The target is a DUF3304 domain-containing protein from Duganella.

Target sequence: MKPNFHLFFTIFLSLMVGCQSPNIQAQADDQAMARIGILNHTGNYIYSASIDGAGGAGMARWGASGPDVCCAYIPRAWHPGIKVLVRWDMPVEIEHIVKEKVVEIEEYDRPGDVYLNFFPNDEVRVVVSVNGPRNPDFPIRHAGKPKDSISSK

Starting binder sequence: DDDVESYDEEDYSPEAKKVFNLVKKELLKILKKEGKKLIELELLLLASDKSGLSIYHVFAFYEDDGDEKNFNFDVEYKNN

A model of the two together, with the target as the first chain:
Amino acid sequence: MKPNFHLFFTIFLSLMVGCQSPNIQAQADDQAMARIGILNHTGNYIYSASIDGAGGAGMARWGASGPDVCCAYIPRAWHPGIKVLVRWDMPVEIEHIVKEKVVEIEEYDRPGDVYLNFFPNDEVRVVVSVNGPRNPDFPIRHAGKPKDSISSK
Amino acid sequence: DDDVESYDEEDYSPEAKKVFNLVKKELLKILKKEGKKLIELELLLLASDKSGLSIYHVFAFYEDDGDEKNFNFDVEYKNN
């Protein structure tokens, strides 16, 4: 009875989920994998944005979407001082302007997806949510696209 | 065609409007084959040169089983 390699890994994985594996960086005990969403609260396009080197998707001005890009890693339990490097490319008149900022992740009750929120004047907020940006329980209000008031200029 | 929104379409150049319609047509075909609904399409001009070559970044928003999702990509357009 030589249990095949697949059967062994299947049972082992199930038990390890319950036993919390002593893994490569121990961060697997306290880390959760998160997808990356973007909310653009500016009238400028974001060509590309990343968090700690993960991501790379962009977002149209005033746009928001659910998390389509993997993967960031966040602690399962929030604590003060969780810092991430946010890097983004915000073209102005076809000139690419690349910026970076170290941002603290705002308090969250439980693991979810990571959302990069870009505001005027290079303000950046990083939040974690199990709900998408359109959900009333999402931590940051997104006003959506200005209607007609901007295009009338 | 009828359901696809664009915030900036009114302000697109004639070239950008052509690119928008070409991309919309292709994405509608692809997404419908996968049971997904194209919701919104936005273009950002990234580059334009004297040879008539333009590069646009496309932001595509679609619905997949009730979830709004997004992906983006570049397209090249030669004015010819």
């Amino acid at each position: 009875m030589k249990p095949n390699f697949h059967l062994f890994f299947t049972i082992f994985l199930s038990l390890m989920v319950g036993c919390q594996s002593p893994n490569i960086q121990a961060q697997a005990d306290d880390q959760a994998m998160a997808r990356i969403g973007i909310l653009n609260h500016t009238g400028n396009y974001i060509y590309s944005a990343s968090i700690d080197g993960a991501g790379g998707a962009g977002m149209a001005r005033w746009g928001a979407s659910g998390p389509d890009v993997c993967c960031a890693y966040i602690p399962r339990a929030w604590h003060p001082g969780i810092k991430v490097l946010v890097r983004w490319d915000m073209p102005v008149e076809i000139e690419h302007i690349v910026k970076e900022k170290v941002v603290e992740i705002e308090e969250y009750d439980r693991p979810g997806d990571v959302y990069l929120n870009f505001f005027p004047n290079d303000e950046v907020r990083v939040v974690v949510s199990v709900n998408g940006p359109r959900n009333p329980d999402f931590p940051i209000r997104h006003a959506g696209k200005p209607k007609d008031s901007i295009s009338s200029k | 065609d009828d359901d696809v929104e664009s915030y900036d379409e009114e302000d697109y150049s004639p070239e950008a409007k052509k690119v928008f319609n070409l991309v919309k047509k292709e994405l509608l075909k692809i997404l419908k084959k996968e049971g997904k609904k194209l919701i919104e399409l936005e273009l950002l001009l990234l580059a334009s040169d004297k040879s008539g070559l333009s590069i646009y970044h496309v932001f595509a928003f679609y619905e997949d089983d009730g979830d709004e999702k997004n992906f983006n990509f570049d397209v090249e357009y030669k004015n010819n």

All structures and binding effects described here are computational predictions, not laboratory measurements.

## Design 1: E40K/F61Y

Binder E40 forms a salt bridge with target K145, and binder F61 rests against target M59 and A60. The model suggests that E40K/F61Y hinders recognition of the target. No reliable binding mode emerges. Repulsion between the lysines may contribute, but neither substitution is isolated.

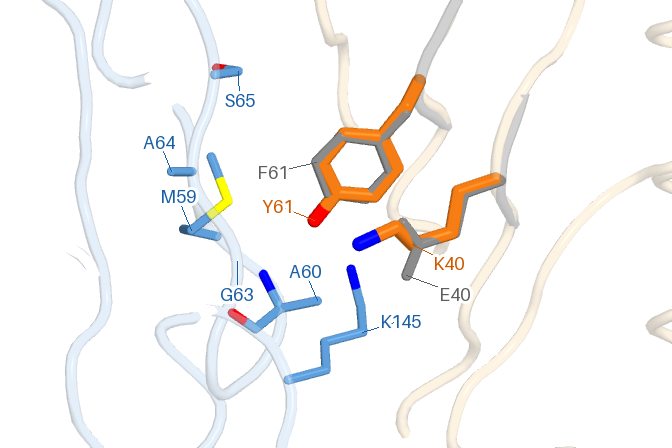
E40K/F61Y overlaid on the earlier pose near target M59, A60 and K145, with old side chains gray, new ones orange and target residues blue. Each close-up shows one of several predicted models, with close polar atoms joined by dashes; the text follows the consensus of the predictions, so the two can differ.

## Design 2: H57K

Binder H57, in strand 2, lies against target Y47. H57K sharply lowers predicted affinity relative to the parent sequence, the best design so far. The binder's placement becomes uncertain, suggesting that ring-to-ring packing matters in this background.

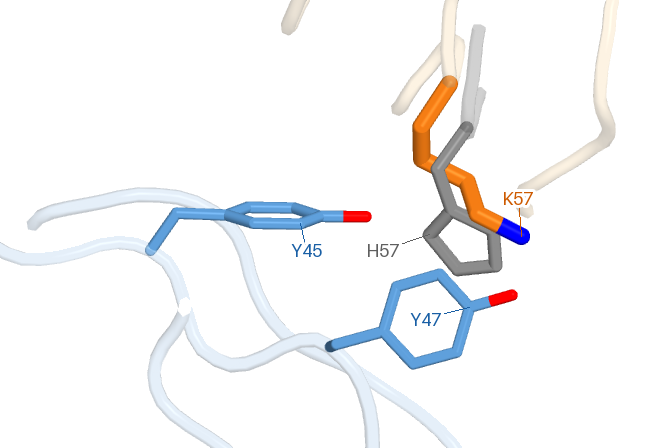
H57K with target Y45 and Y47.

## Design 3: F61Y/N72H

Binder F61 contacts target M59 and A60, while binder N72, in strand 3, hydrogen-bonds to the target G58 backbone. Modelled binding after F61Y/N72H is far worse than the parent's. No dependable pose results; either larger side chain might crowd this target loop.

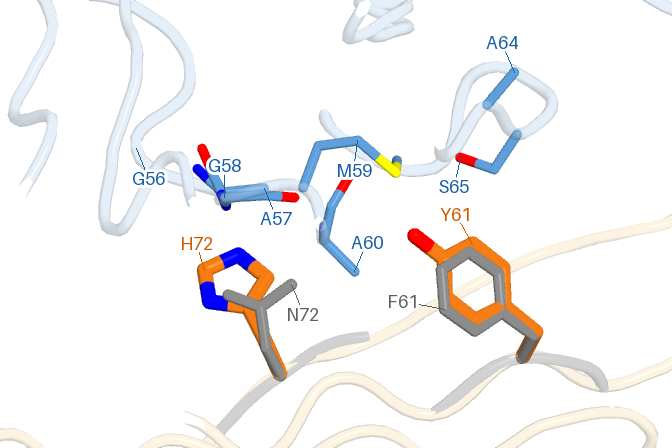
F61Y/N72H overlaid on the earlier pose near target G58, M59 and A60.

## Design 4: Y7D/H57K

Binder loop residue Y7 touches target R61, W62 and K145, and binder H57 touches target Y47. The model suggests that Y7D/H57K severely hinders recognition. The pose is unresolved, as with H57K alone, so the effect of Y7D is unclear.

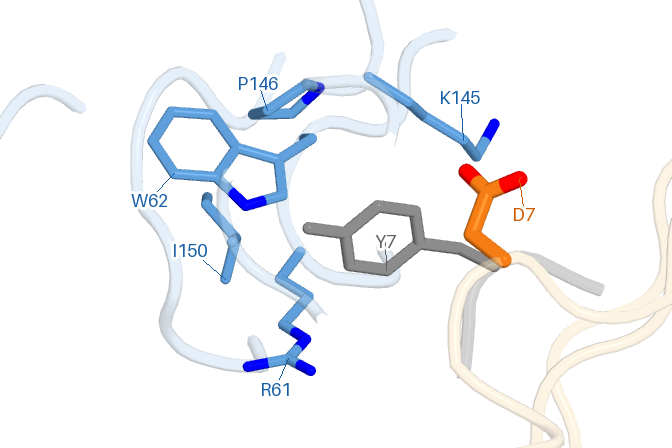
Y7D overlaid on the earlier pose near target R61, W62 and K145.

## Design 5: D11E/E68D

Binder loop residue D11 has no stable target contact, while E68, in strand 3, pairs with target R134. D11E/E68D raises predicted affinity and becomes the parent sequence.

In a shifted pose, binder E11 grazes target R61. Binder D68 keeps the salt bridge and adds a backbone-to-backbone hydrogen bond with target G66. The shorter acid may draw the backbones together, although it is not tested alone.

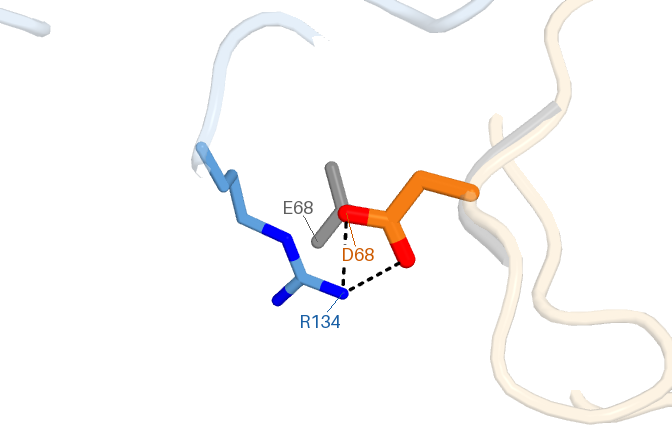
E68D near target R134, with the old binder overlaid on the new pose.

## Design 6: H57K

Binder H57 still leans on target Y47. Computed binding after H57K is far worse than that of the new parent. Again the binder cannot be placed reliably, so D11E/E68D appears insufficient to accommodate lysine here.

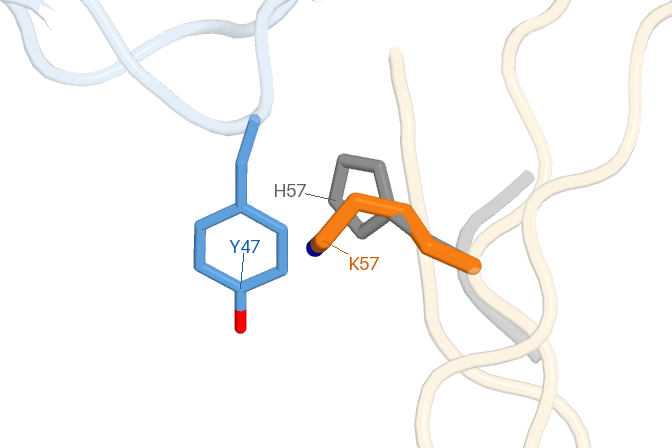
H57K with target Y47.

## Design 7: E40R/D74E

Binder E40, in strand 1, pairs with target K145, and binder D74, in strand 3, only brushes target Y47. The model suggests that E40R/D74E enhances recognition, and both substitutions are kept.

The pose shifts: binder R40 hydrogen-bonds to the target R61 backbone, binder E74 hydrogen-bonds to target Y47, and binder F61 reaches target G63. Longer reach plausibly helps at either substituted position.

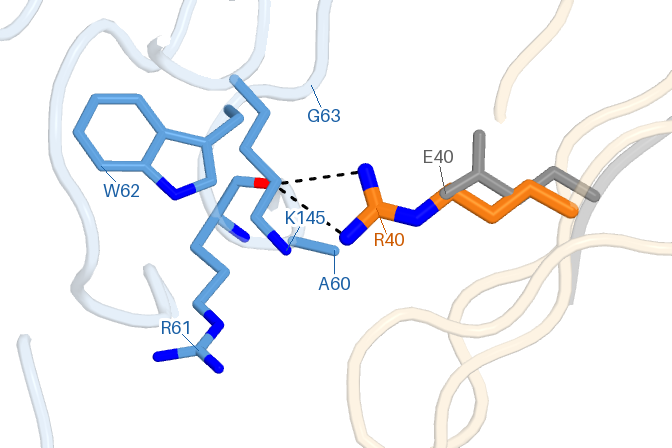
E40R with target R61, G63 and K145.

## Design 8: F59M

Binder F59, in strand 2, spans target Y45, I46, G58, M59 and A60. F59M greatly lowers expected affinity. Methionine loses target Y45 and I46, and binder D8 and E42 also release target Y45 as the pose moves. Despite new contacts elsewhere, a flexible chain seems a poor replacement for the broad ring.

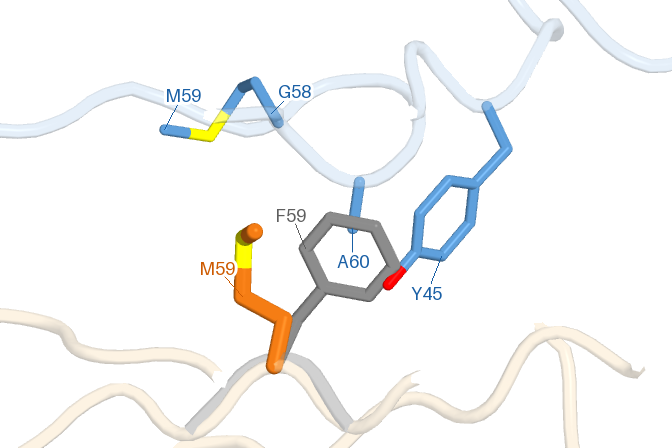
F59M near target Y45, G58, M59 and A60, with the old binder overlaid on the new pose.

## Design 9: L44N/E63D

Binder L44, in strand 1, sits against target Y45, and binder E63, in strand 2, skims target R134. Predicted binding after L44N/E63D is far worse than the parent's.

Binder N44 still touches target Y45, but binder D8 and E42 lose that residue, and binder D63 has no lasting contact. A polar amide may support the tyrosine less well than leucine, though E63D could also contribute.

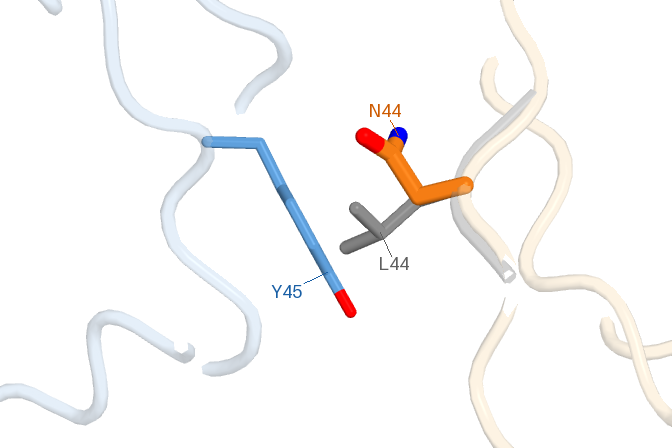
L44N near target Y45, with the old binder overlaid on the new pose.

## Design 10: N79A

Binder loop residue N79 makes no persistent target contact. The model suggests that N79A leaves recognition essentially unchanged, and it is not retained. Although the pose moves, alanine is likewise unengaged.

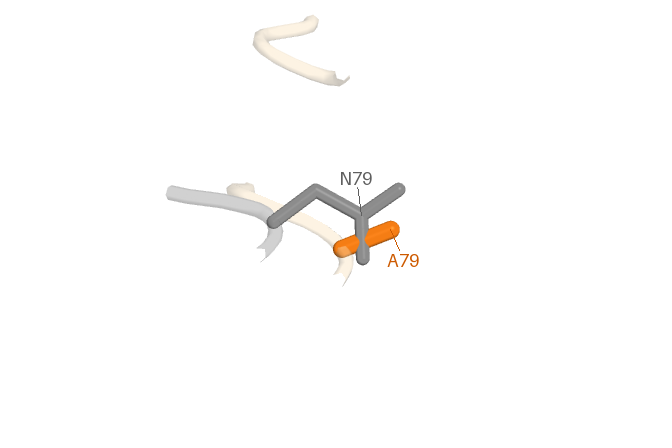
N79A, with no target residue close enough to draw.

## Design 11: H57K

Binder H57 contacts target Y47 in a parent that now includes E40R/D74E. H57K raises predicted affinity and is carried forward.

In a shifted pose, lysine lies along target Y47 and hydrogen-bonds to its backbone, while binder F59 releases target I46. Only E40R/D74E distinguishes this design from design 6, so that pair probably positions the binder where the lysine amine can find a partner.

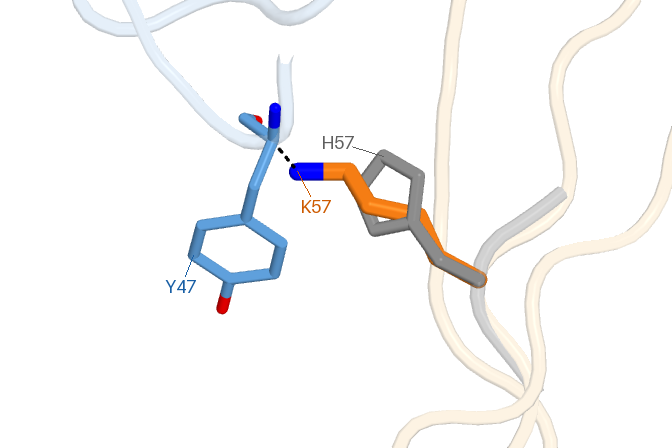
H57K near target Y47, with the old binder overlaid on the new pose.

## Design 12: E5K/Y12F

Binder loop residues E5 and Y12 lack stable target contacts. Modelled binding after E5K/Y12F is worse than the parent's. Neither new residue engages the target, and contacts are gained elsewhere, so the interface does not explain the decline.

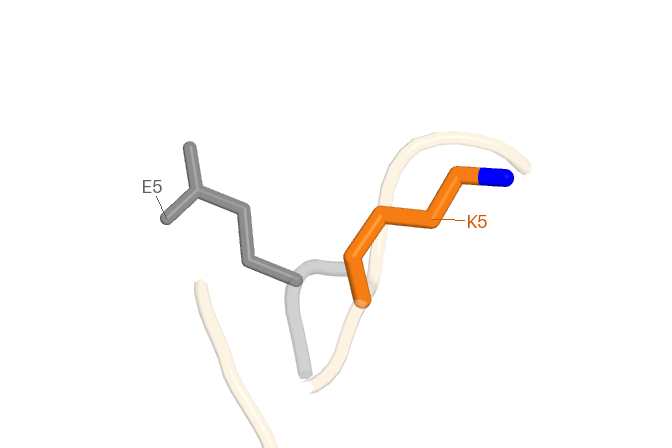
E5K, with no target residue close enough to draw.

## Design 13: E42Q/D68E

Binder E42, in strand 1, touches target Y45 and A60, while binder D68 bonds to target G66 and R134. The model suggests that E42Q/D68E strongly hinders recognition.

Binder Q42 keeps its packing and gains a hydrogen bond to the target R61 backbone, while binder R40 loses its own. Binder E68 still touches target R134 but lacks both the salt bridge and the backbone bond. Either disruption could be responsible.

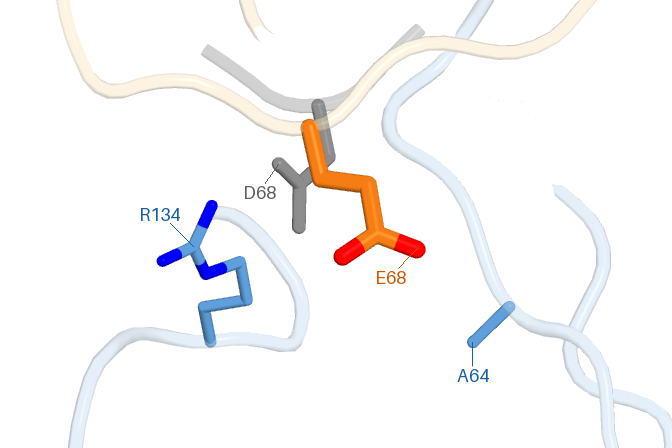
D68E with target A64 and R134.

## Design 14: Y56W/G66D

Binder Y56, in strand 2, and G66, in a loop, have no consistent target contact. Y56W/G66D raises computed affinity and joins the parent sequence.

Binder W56 remains unengaged, and binder D66 grazes target R134. With the pose shifted, binder D67 meets target G66 and G132, and binder N70 hydrogen-bonds to the target G58 backbone. Extra negative charge near the arginine may help, but the substitutions are not separated.

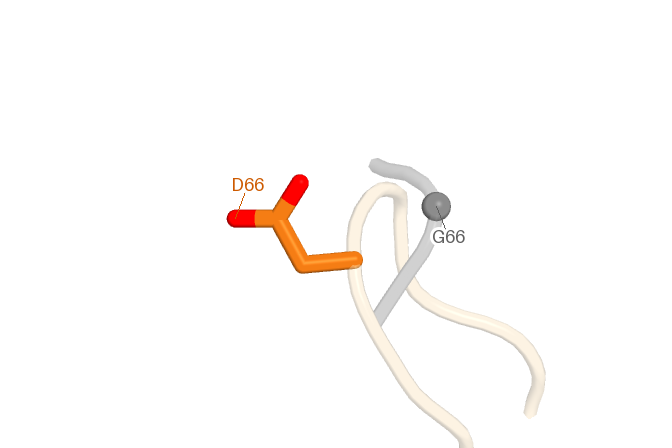
G66D, with the old binder overlaid on the new pose and no target residue close enough to draw.

## Design 15: Y7K/F59Y

Binder Y7 rests on target W62 and K145, and binder F59 covers target Y45 and G58 through A60. Predicted binding after Y7K/F59Y is worse than the parent's.

Binder Y59 preserves the packing and adds a hydrogen bond to the target I46 backbone. However, binder K7 disengages and D8 loses its bond to target Y45. These losses in the loop may outweigh the gains.

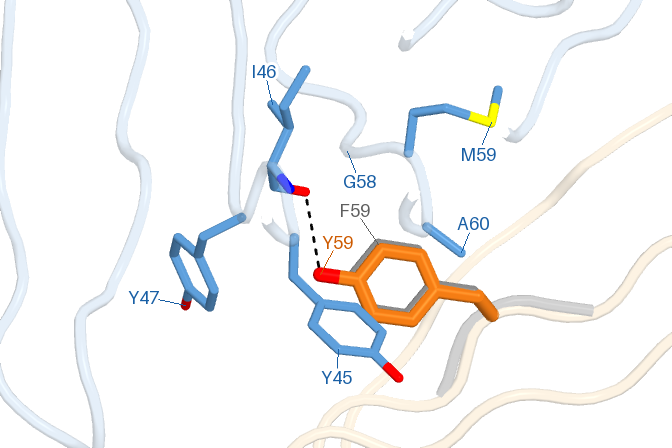
F59Y with target Y45, I46 and G58 through A60.

## Design 16: R40E/D68E

Binder R40 bonds to the target R61 backbone, and binder D68 to target G66 and R134. The model suggests that the double reversion R40E/D68E severely hinders recognition.

Binder E40 regains its salt bridge with target K145, but binder E68 merely touches target R134, and binder D67 loses its packing. As in design 13, glutamate may be too long at position 68, although R40E could share the cost.

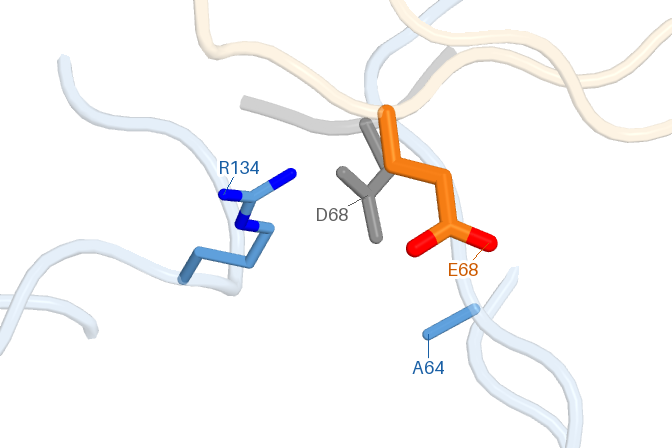
D68E with target A64 and R134.

## Final design and target preferences

Design 14 is the best overall, carrying D11E/E40R/Y56W/H57K/G66D/E68D/D74E. It is predicted to bind far better than the starting binder, with a confidently modelled interface.

Final binder sequence: DDDVESYDEEEYSPEAKKVFNLVKKELLKILKKEGKKLIRLELLLLASDKSGLSIWKVFAFYEDDDDDKNFNFEVEYKNN

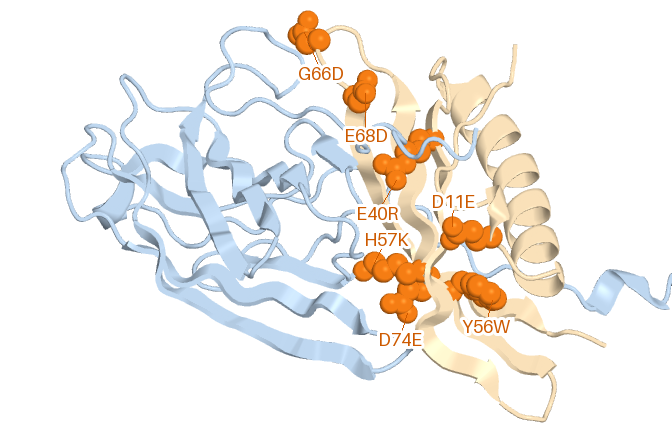
The final complex, with the target pale blue, the binder pale orange and side chains that differ from the start as orange spheres.

The predictions favor binder strands that present aromatic F59 and F61 to the target loop around M59 and A60, with leucines at 44, 45 and 46 meeting target Y45, I94 and Y47, respectively. Around this core, long polar side chains supply hydrogen bonds: binder R40 to the target R61 backbone, and binder K57 and E74 to target Y47. Shorter ones appear to suit strand 3 elsewhere, with binder N70 and N72 at target G58, and binder D68 at target G66 and R134. In the binder's early loop, aromatic Y7 covers target W62 and acidic D8 engages target Y45 and R61.

The predictions disfavor F59M, and H57K without E40R/D74E. With less certainty, because the evidence comes from paired substitutions, they also argue against glutamate at binder position 68, tyrosine at 61, asparagine at 44 and a charged residue at 7.